Client: Which surface of this chorismate mutase from Gloeobacterales does my nanobody cover?

The target is MGWRLCGIRGATTVSDNGIATVEQAVLELLTTMQERNHFAASEISSAIFTTTPDLTTIFPSQVARKYLPGWEYVPLLDLAQLPVHGSLPSCIRVLLQVNCEKAQADIHHVYLRSAQNLRPDLL

The starting nanobody is EVKLVESGGGLVQPGGSLRLSCAASGSTDIPILMGWYRQTPGKQRDLVADILSSGDTYYGDSVKGRFTISRDNTKNTVYLQMNSLKPEDTAVYYCYGFLVKVGRYWGQGTQVTVSS

The two are predicted to dock like this:
């Protein structure tokens, strides 16, 4: 009975700005978020992606729409990450808003590759 | 056709060890994610552990420190080393994999029973 909107965060990094490299990283991140939090694409209310300025070859939202079943109806937005001095480069971040029965404290946020440095408190 | 074949289940005493194996076949692509769920009767499947093709791992809280997942990409095989087994670990263990073109897919499961 307790369906509510939960926020799920994810981040990863890429070794270069190649199209295939970025595609693999986005797919890796999103599939991991879905598996570890047990939601289907139909339960996603919205997805917001950011990329750092050095990532210029493709939109993460297009990768999700092209390759992931059920994502064709998910509202998606791609944004530029704020270029704060000293922040992690070559980084893709995502915020998902998902209809779920879990408490927000029970959500598993996903930080892959070098992005693990963004949340050392989740180790 | 893609297929997952589990092995290594069985009956073991509390405190004992088992090693599960799961071999993926039917595709030339390496699954992005492979892992294990477990299910007790009347309950939903719980994620036990998973591992990315890059080696990044995840463990459920009830098994962390006792179970170790590993992966051999040359054999498309995932392993679950289960140590310090408890009666509450008794379940059917299902291997799963994720391939982009297929989505998530399952093995048939292997029974693990921990009892004296």
């Amino acid at each position: 009975m307790g369906w509510r909107l939960c926020g799920i965060r994810g981040a990863t990094t890429v070794s270069d700005n190649g199209i295939a490299t970025v595609e693999q990283a986005v797919l890796e991140l999103l599939t991991t978020m879905q598996e570890r939090n047990h939601f289907a694409a139909s339960e996603i209310s919205s997805a917001i992606f950011t990329t750092t300025p050095d990532l210029t070859t493709i939109f993460p939202s297009q990768v999700a729409r092209k390759y992931l079943p059920g994502w064709e109806y998910v509202p998606l937005l791609d944004l530029a990450q704020l270029p704060v001095h000293g922040s992690l480069p070559s980084c893709i971040r995502v915020l998902l808003q998902v209809n779920c029965e879990k408490a927000q404290a029970d959500i598993h946020h996903v930080y892959l590759r070098s992005a693990q440095n963004l949340r050392p408190d989740l180790l | 056709e893609v297929k997952l074949v589990e092995s290594g289940g069985g009956l073991v005493q509390p405190g004992g060890s088992l090693r599960l194996s799961c071999a993926a076949s039917g595709s030339t692509d390496i699954p992005i994610l492979m892992g294990w769920y477990r299910q007790t009767p009347g309950k939903q499947r719980d994620l036990v552990a998973d591992i990315l093709s890059s080696g990044d791992t995840y463990y459920g809280d009830s098994v962390k420190g006792r179970f170790t997942i590993s992966r051999d990409n040359t054999k498309n095989t995932v392993y679950l080393q289960m140590n310090s087994l408890k009666p509450e670990d008794t379940a059917v263990y299902y291997c799963y994999g994720f391939l982009v073109k297929v989505g998530r897919y399952w093995g048939q499961g292997t029974q693990v029973t921990v009892s004296s």

Consultant: Mostly a helical face bearing the target's E28, T31, E35 and R36, with Y67 and L112 nearby. All three binder CDR loops and some framework residues meet it. Numbering is sequential along each chain, with no antibody scheme. These structures and effects are computer predictions, and real binding may differ. Each design is compared with the best so far, the reference.

Client: What about D to E at position 50 with Y to G at position 58?

Consultant: That design ranks far lower and has no reliable pose. In the reference's CDR2, D50 forms a salt bridge with the target's R36, while Y58 lies against R36 and H108. Lengthening the acid or removing the ring could each unsettle that arrangement.

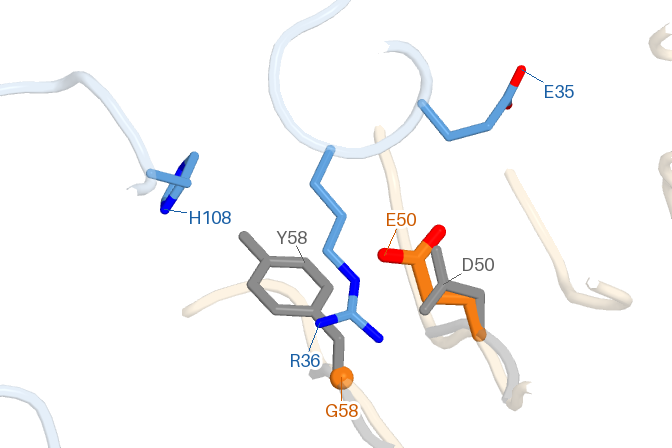
D to E at 50 and Y to G at 58, overlaid on the reference pose near target E35, R36 and H108, with old side chains gray, new ones orange and target residues blue. Dashes in these pictures mark polar contacts in a single prediction; only those that persist from model to model count as bonds in the text.

Client: And F to W at position 98, in CDR3?

Consultant: This edit is predicted to strengthen binding. Phenylalanine rests on the target's T31; tryptophan also reaches E35, L68 and P69, and hydrogen-bonds to E35. Its larger ring and NH donor seem suited to this partly polar patch. This becomes the reference.

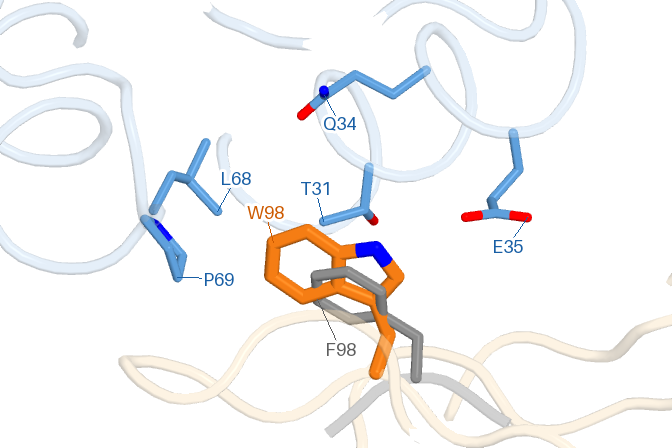
F to W at 98, with target T31, Q34, E35, L68 and P69.

Client: How does L to W at position 33 fare?

Consultant: Predicted affinity falls steeply, and the placement becomes uncertain. The CDR1 leucine sits against the target's T31 and E35, where there may be no room for tryptophan.

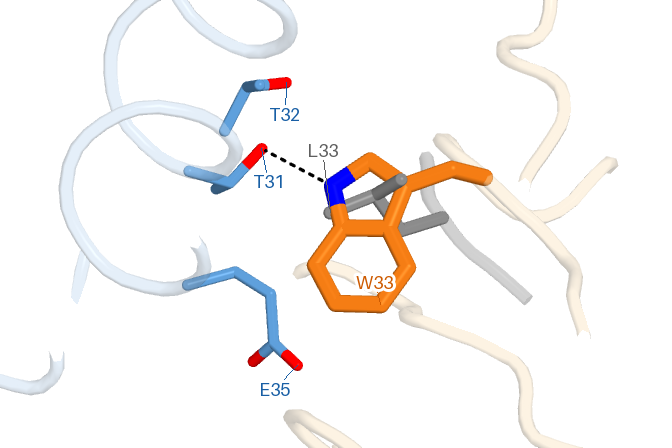
L to W at 33, beside target T31, T32 and E35.

Client: Suppose I make L to D at position 52 and Y to E at position 58?

Consultant: The pair is expected to hurt badly. The binder shifts pose, and E58 gains a salt bridge to the target's R36 and a hydrogen bond to H108. But D52 only grazes R36, whereas leucine covers the target's E28 and L112. The new polar contacts may not repay the lost hydrophobic packing.

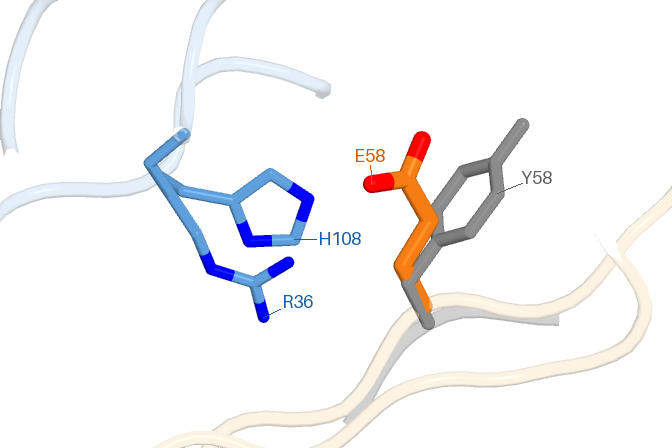
Y to E at 58 near target R36 and H108, with the old binder overlaid on the new pose.

Client: Next, Y to T at position 96 and R to G at position 104?

Consultant: Together they are predicted to weaken binding greatly. Both original CDR3 residues press on the target's E35, the arginine adding a salt bridge. Threonine hardly reaches it and glycine has no lasting contact, so that acid probably loses much of its support.

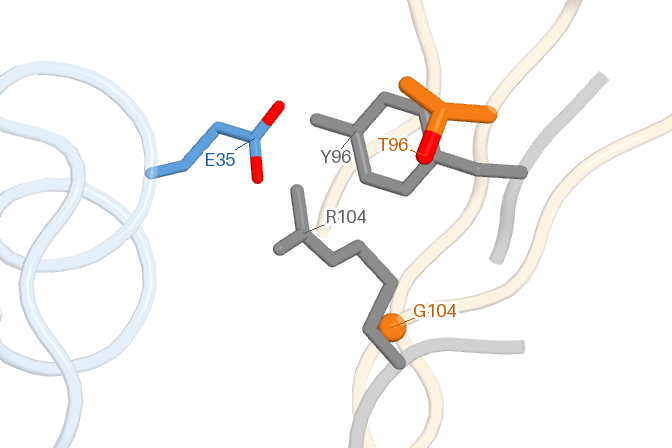
Y to T at 96 and R to G at 104, around target E35.

Client: Does G to L at position 103 matter?

Consultant: It ranks much lower. Glycine just brushes the target's P69, leucine holds no contact, and the binder's V100 comes off the target's Y67. CDR3 may need a backbone shape that glycine adopts most easily.

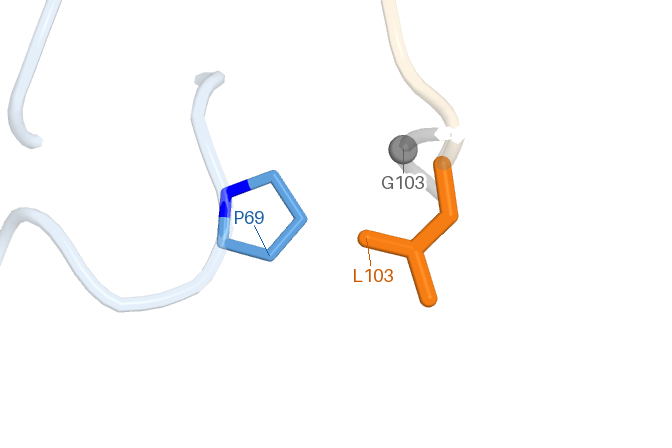
G to L at 103, near target P69.

Client: What of L to D at position 33 plus S to W at position 54?

Consultant: Predicted affinity drops sharply, with no dependable pose. Aspartate would replace a packing leucine with a like charge beside the target's E35, and tryptophan would forfeit serine's hydrogen bond to the target's E28. Either could be responsible.

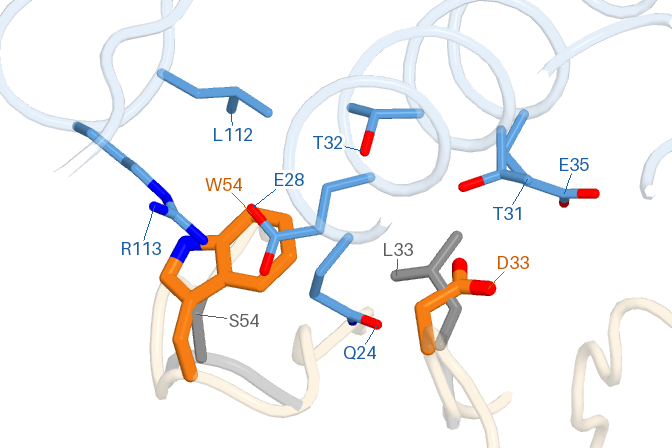
L to D at 33 and S to W at 54, overlaid on the reference pose near target E28, E35 and R113.

Client: And S to D at position 54 alone?

Consultant: Predicted affinity is essentially unchanged. The hydrogen bond to the target's E28 goes, and aspartate only skims R113. Elsewhere, binder Y58 gains a hydrogen bond to target H108, while binder K101 loses its packing on target Y67. The serine's bond looks dispensable here, but the reference stays.

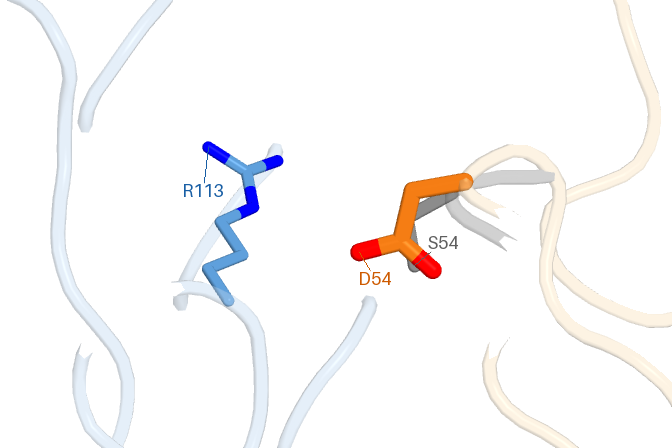
S to D at 54 near target R113, with the old binder overlaid on the new pose.

Client: How about K to M at position 101 with G to T at position 103?

Consultant: That ranks well below the reference. Methionine touches the target's L27 and Y67, but the backbone hydrogen bond to Y67 disappears, and threonine makes no stable contact. The binder's V100 again leaves Y67, consistent with the loop needing its glycine, though either edit may contribute.

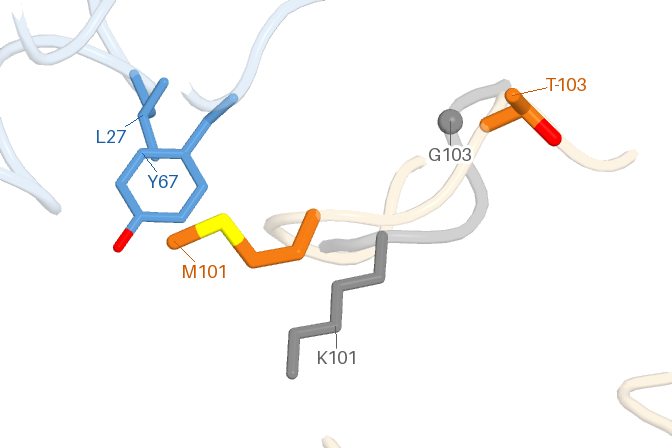
K to M at 101 and G to T at 103 near target L27 and Y67, with the old binder overlaid on the new pose.

Client: What happens with L to F at position 52 and S to D at position 54?

Consultant: Binding is predicted to weaken markedly, and no clear pose emerges. Since D54 alone is neutral, suspicion falls on phenylalanine, which may fit poorly where leucine meets the target's E28 and L112.

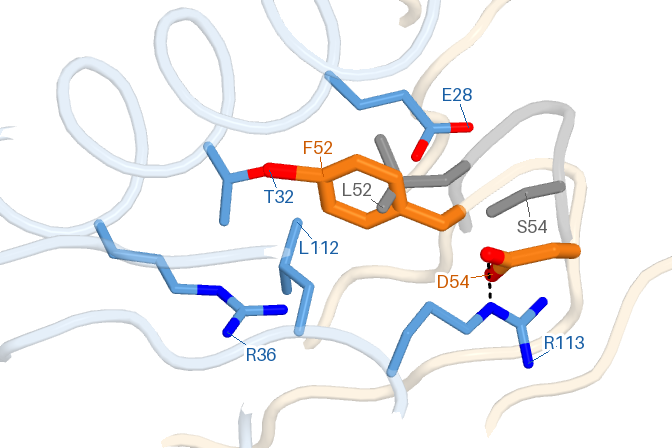
L to F at 52 and S to D at 54, near target E28, R36 and L112.

Client: And V to I at position 100 with R to F at position 104?

Consultant: These are expected to hurt considerably, leaving the pose unresolved. Valine rests on the target's Y67, and isoleucine is a modest change. Losing arginine's salt bridge to the target's E35 seems the likelier cause, though it isn't isolated.

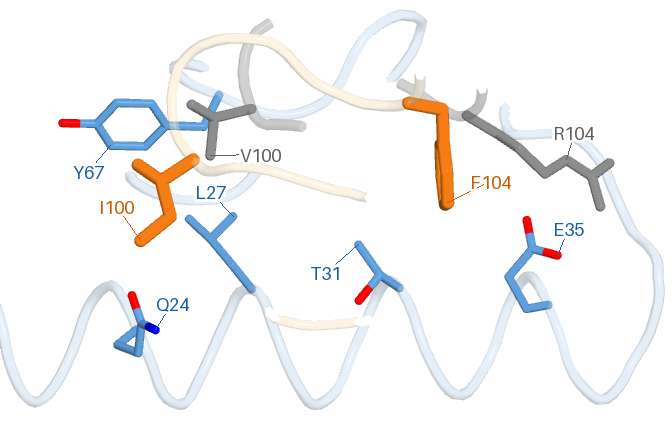
V to I at 100 and R to F at 104, near target E35 and Y67.

Client: What about D to N at position 56 and Y to F at position 58?

Consultant: This design ranks higher and becomes the reference, with both edits carried forward. Phenylalanine keeps the ring against the target's R36, so the hydroxyl appears unnecessary. Asparagine gives up a hydrogen bond to the target's R113 backbone and just grazes Q116. The contacts don't explain the gain.

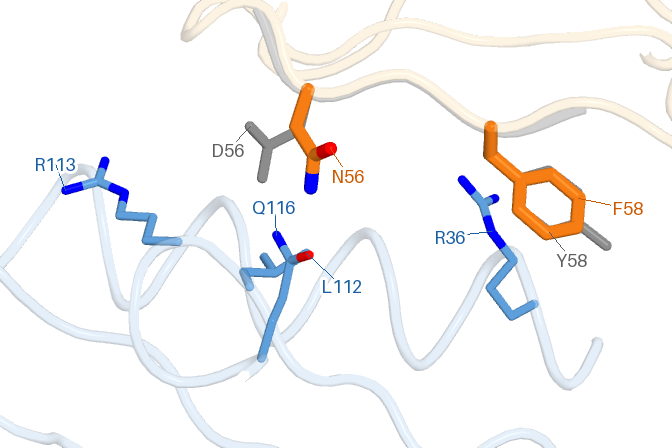
D to N at 56 and Y to F at 58, near target R36, R113 and Q116.

Client: Then D to Y at position 50 with R to T at position 104?

Consultant: Predicted affinity plunges, and the pose is unreliable. The edits remove the charges that pair with the target's R36 and E35 respectively, which plausibly help orient the binder.

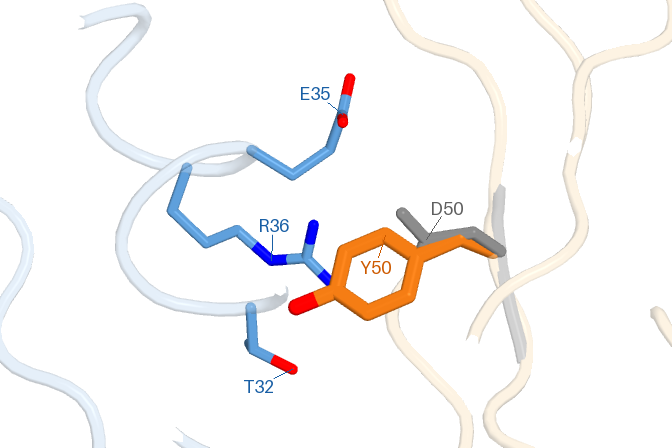
D to Y at 50, overlaid on the reference pose near target T32, E35 and R36.

Client: How do S to T at position 54 and N to A at position 56 compare?

Consultant: They rank lower. Threonine loses serine's hydrogen bond to the target's E28, alanine loses the faint touch on Q116, and binder I32 slips off target T31. Given the neutral D54 result, that hydrogen bond alone may not explain the decline.

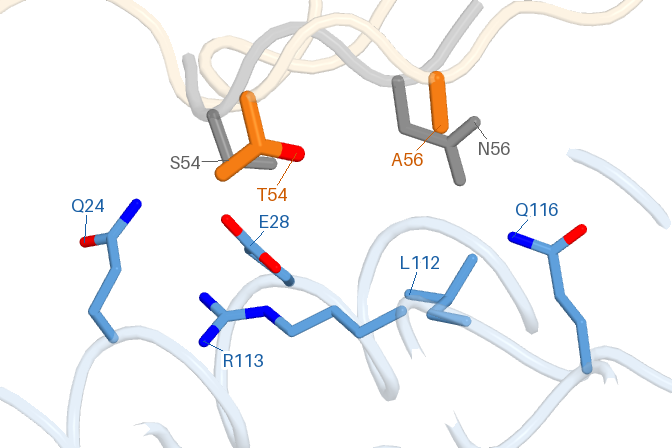
S to T at 54 and N to A at 56, near target E28, R113 and Q116.

Client: And N to D at position 56 with W to F at position 98?

Consultant: The combination is predicted to weaken binding. Aspartate gains a salt bridge to the target's R36, but the smaller ring loses the target's P69, and binder I32 leaves target L27 and T31. This fits the earlier preference for tryptophan.

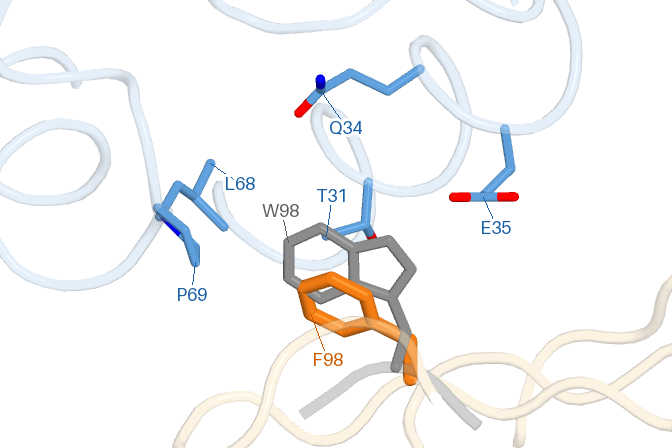
W to F at 98, with target T31, E35, L68 and P69.

Client: What about P to F at position 31 and N to E at position 56?

Consultant: They are expected to help, making this the reference. Glutamate lies on the target's L112 and hydrogen-bonds to the R113 backbone and Q116, presumably thanks to its longer reach. Binder S53 also gains a hydrogen bond to target E28. Neither residue at binder position 31 makes steady contact, but an indirect contribution remains possible.

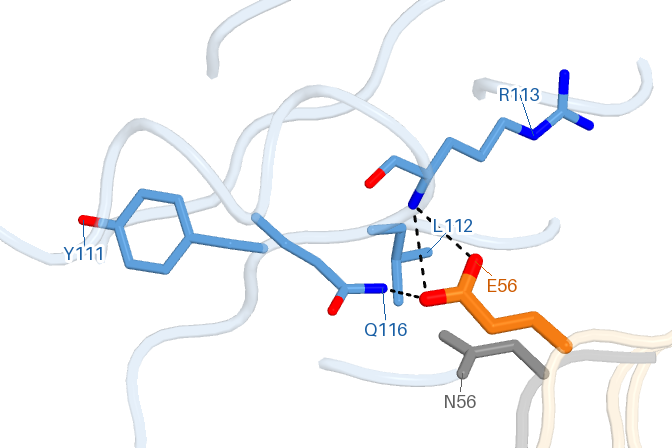
N to E at 56, beside target L112, R113 and Q116.

Client: Suppose I combine E to N at position 56 and W to F at position 98?

Consultant: Predicted affinity falls a long way. Asparagine trades the target's L112, R113 and Q116 for a hydrogen bond to R36. Phenylalanine keeps the target's T31 but loses Q34 and the hydrogen bond to E35. CDR1 packing thins too, so the loss seems spread across the interface.

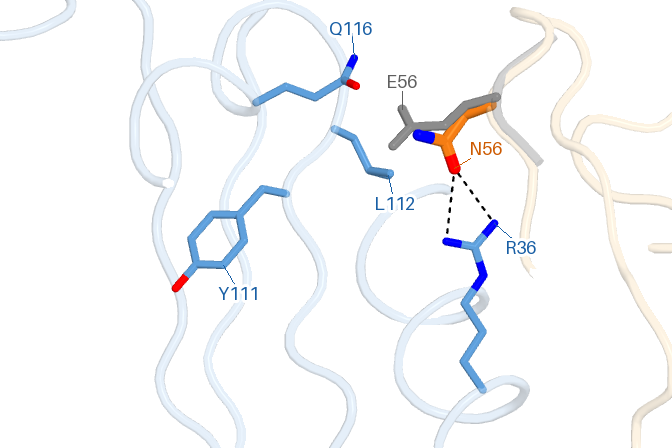
E to N at 56 near target R36, L112 and Q116, with the old binder overlaid on the new pose.

Client: And F to P at position 31 with W to F at position 98?

Consultant: That ranks far lower. Proline has no steady contact either, while F98 again lacks the hydrogen bond to the target's E35, and binder I32 leaves target T31. Losing tryptophan is the visible explanation, though position 31 may share in it.

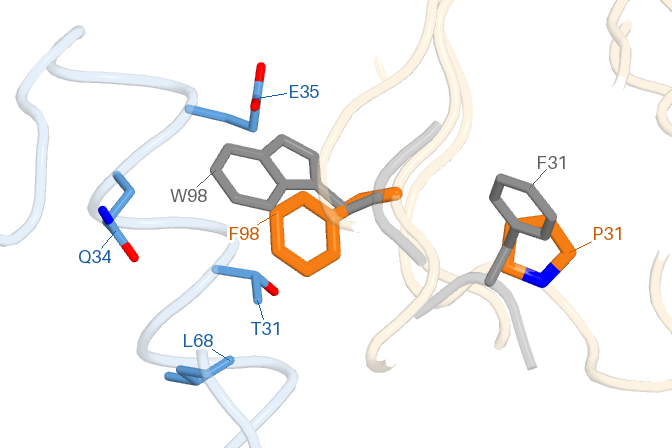
F to P at 31 and W to F at 98, with target T31, Q34, E35 and L68.

Client: What does Y to R at position 96 do?

Consultant: It is expected to hurt substantially. Arginine adds a salt bridge to the target's E35, but binder Y37 loses its hydrogen bond to that acid, and binder L33 loses its packing on target T31 and E35. The new pairing apparently disrupts more than it supplies.

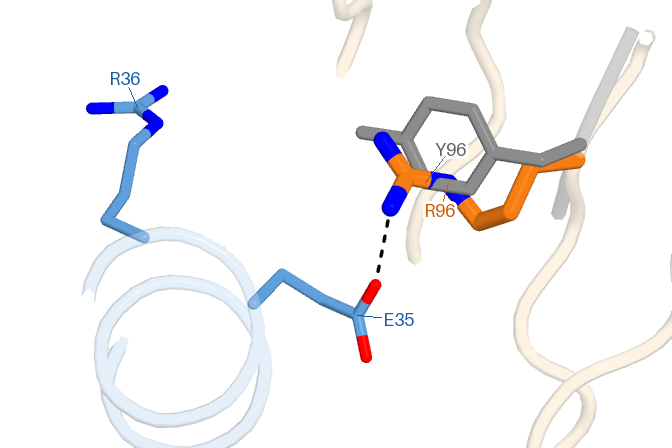
Y to R at 96, near target E35 and R36.

Client: Which design is best overall?

Consultant: The one carrying P to F at position 31, D to E at position 56, Y to F at position 58 and F to W at position 98. It ranks far above the start, with a confidently predicted interface.

Its sequence is EVKLVESGGGLVQPGGSLRLSCAASGSTDIFILMGWYRQTPGKQRDLVADILSSGETFYGDSVKGRFTISRDNTKNTVYLQMNSLKPEDTAVYYCYGWLVKVGRYWGQGTQVTVSS

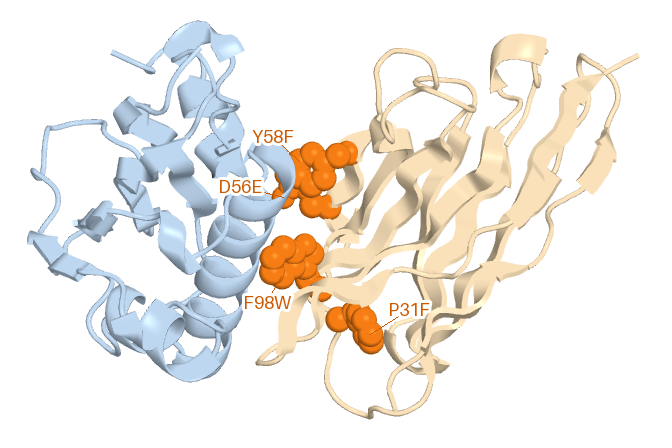
The final complex, with the target pale blue, the binder pale orange and the changed side chains as orange spheres.

Client: So what does this target want from a binder?

Consultant: The predictions favor surrounding the target's E35 with binder L33, Y37, Y96, W98 and R104, which combine packing, hydrogen bond donors and a positive charge. Tryptophan at 98 is the best-supported gain. For the target's R36, they favor a short acid at binder position 50 and an aromatic ring at 58, although those positions only change in paired edits.

They also favor binder I32 and L52 against the target's E28, with small polar residues at 53 and 54, and glutamate at 56 reaching the target's L112, R113 and Q116. Binder V100 and K101 hold the target's Y67, seemingly helped by glycine at 103.

They disfavor bulkier or acidic replacements for the leucines at 33 and 52, replacing G103, and removing the charges at 50 and 104. An extra salt bridge is not expected to help when the surrounding packing pays for it.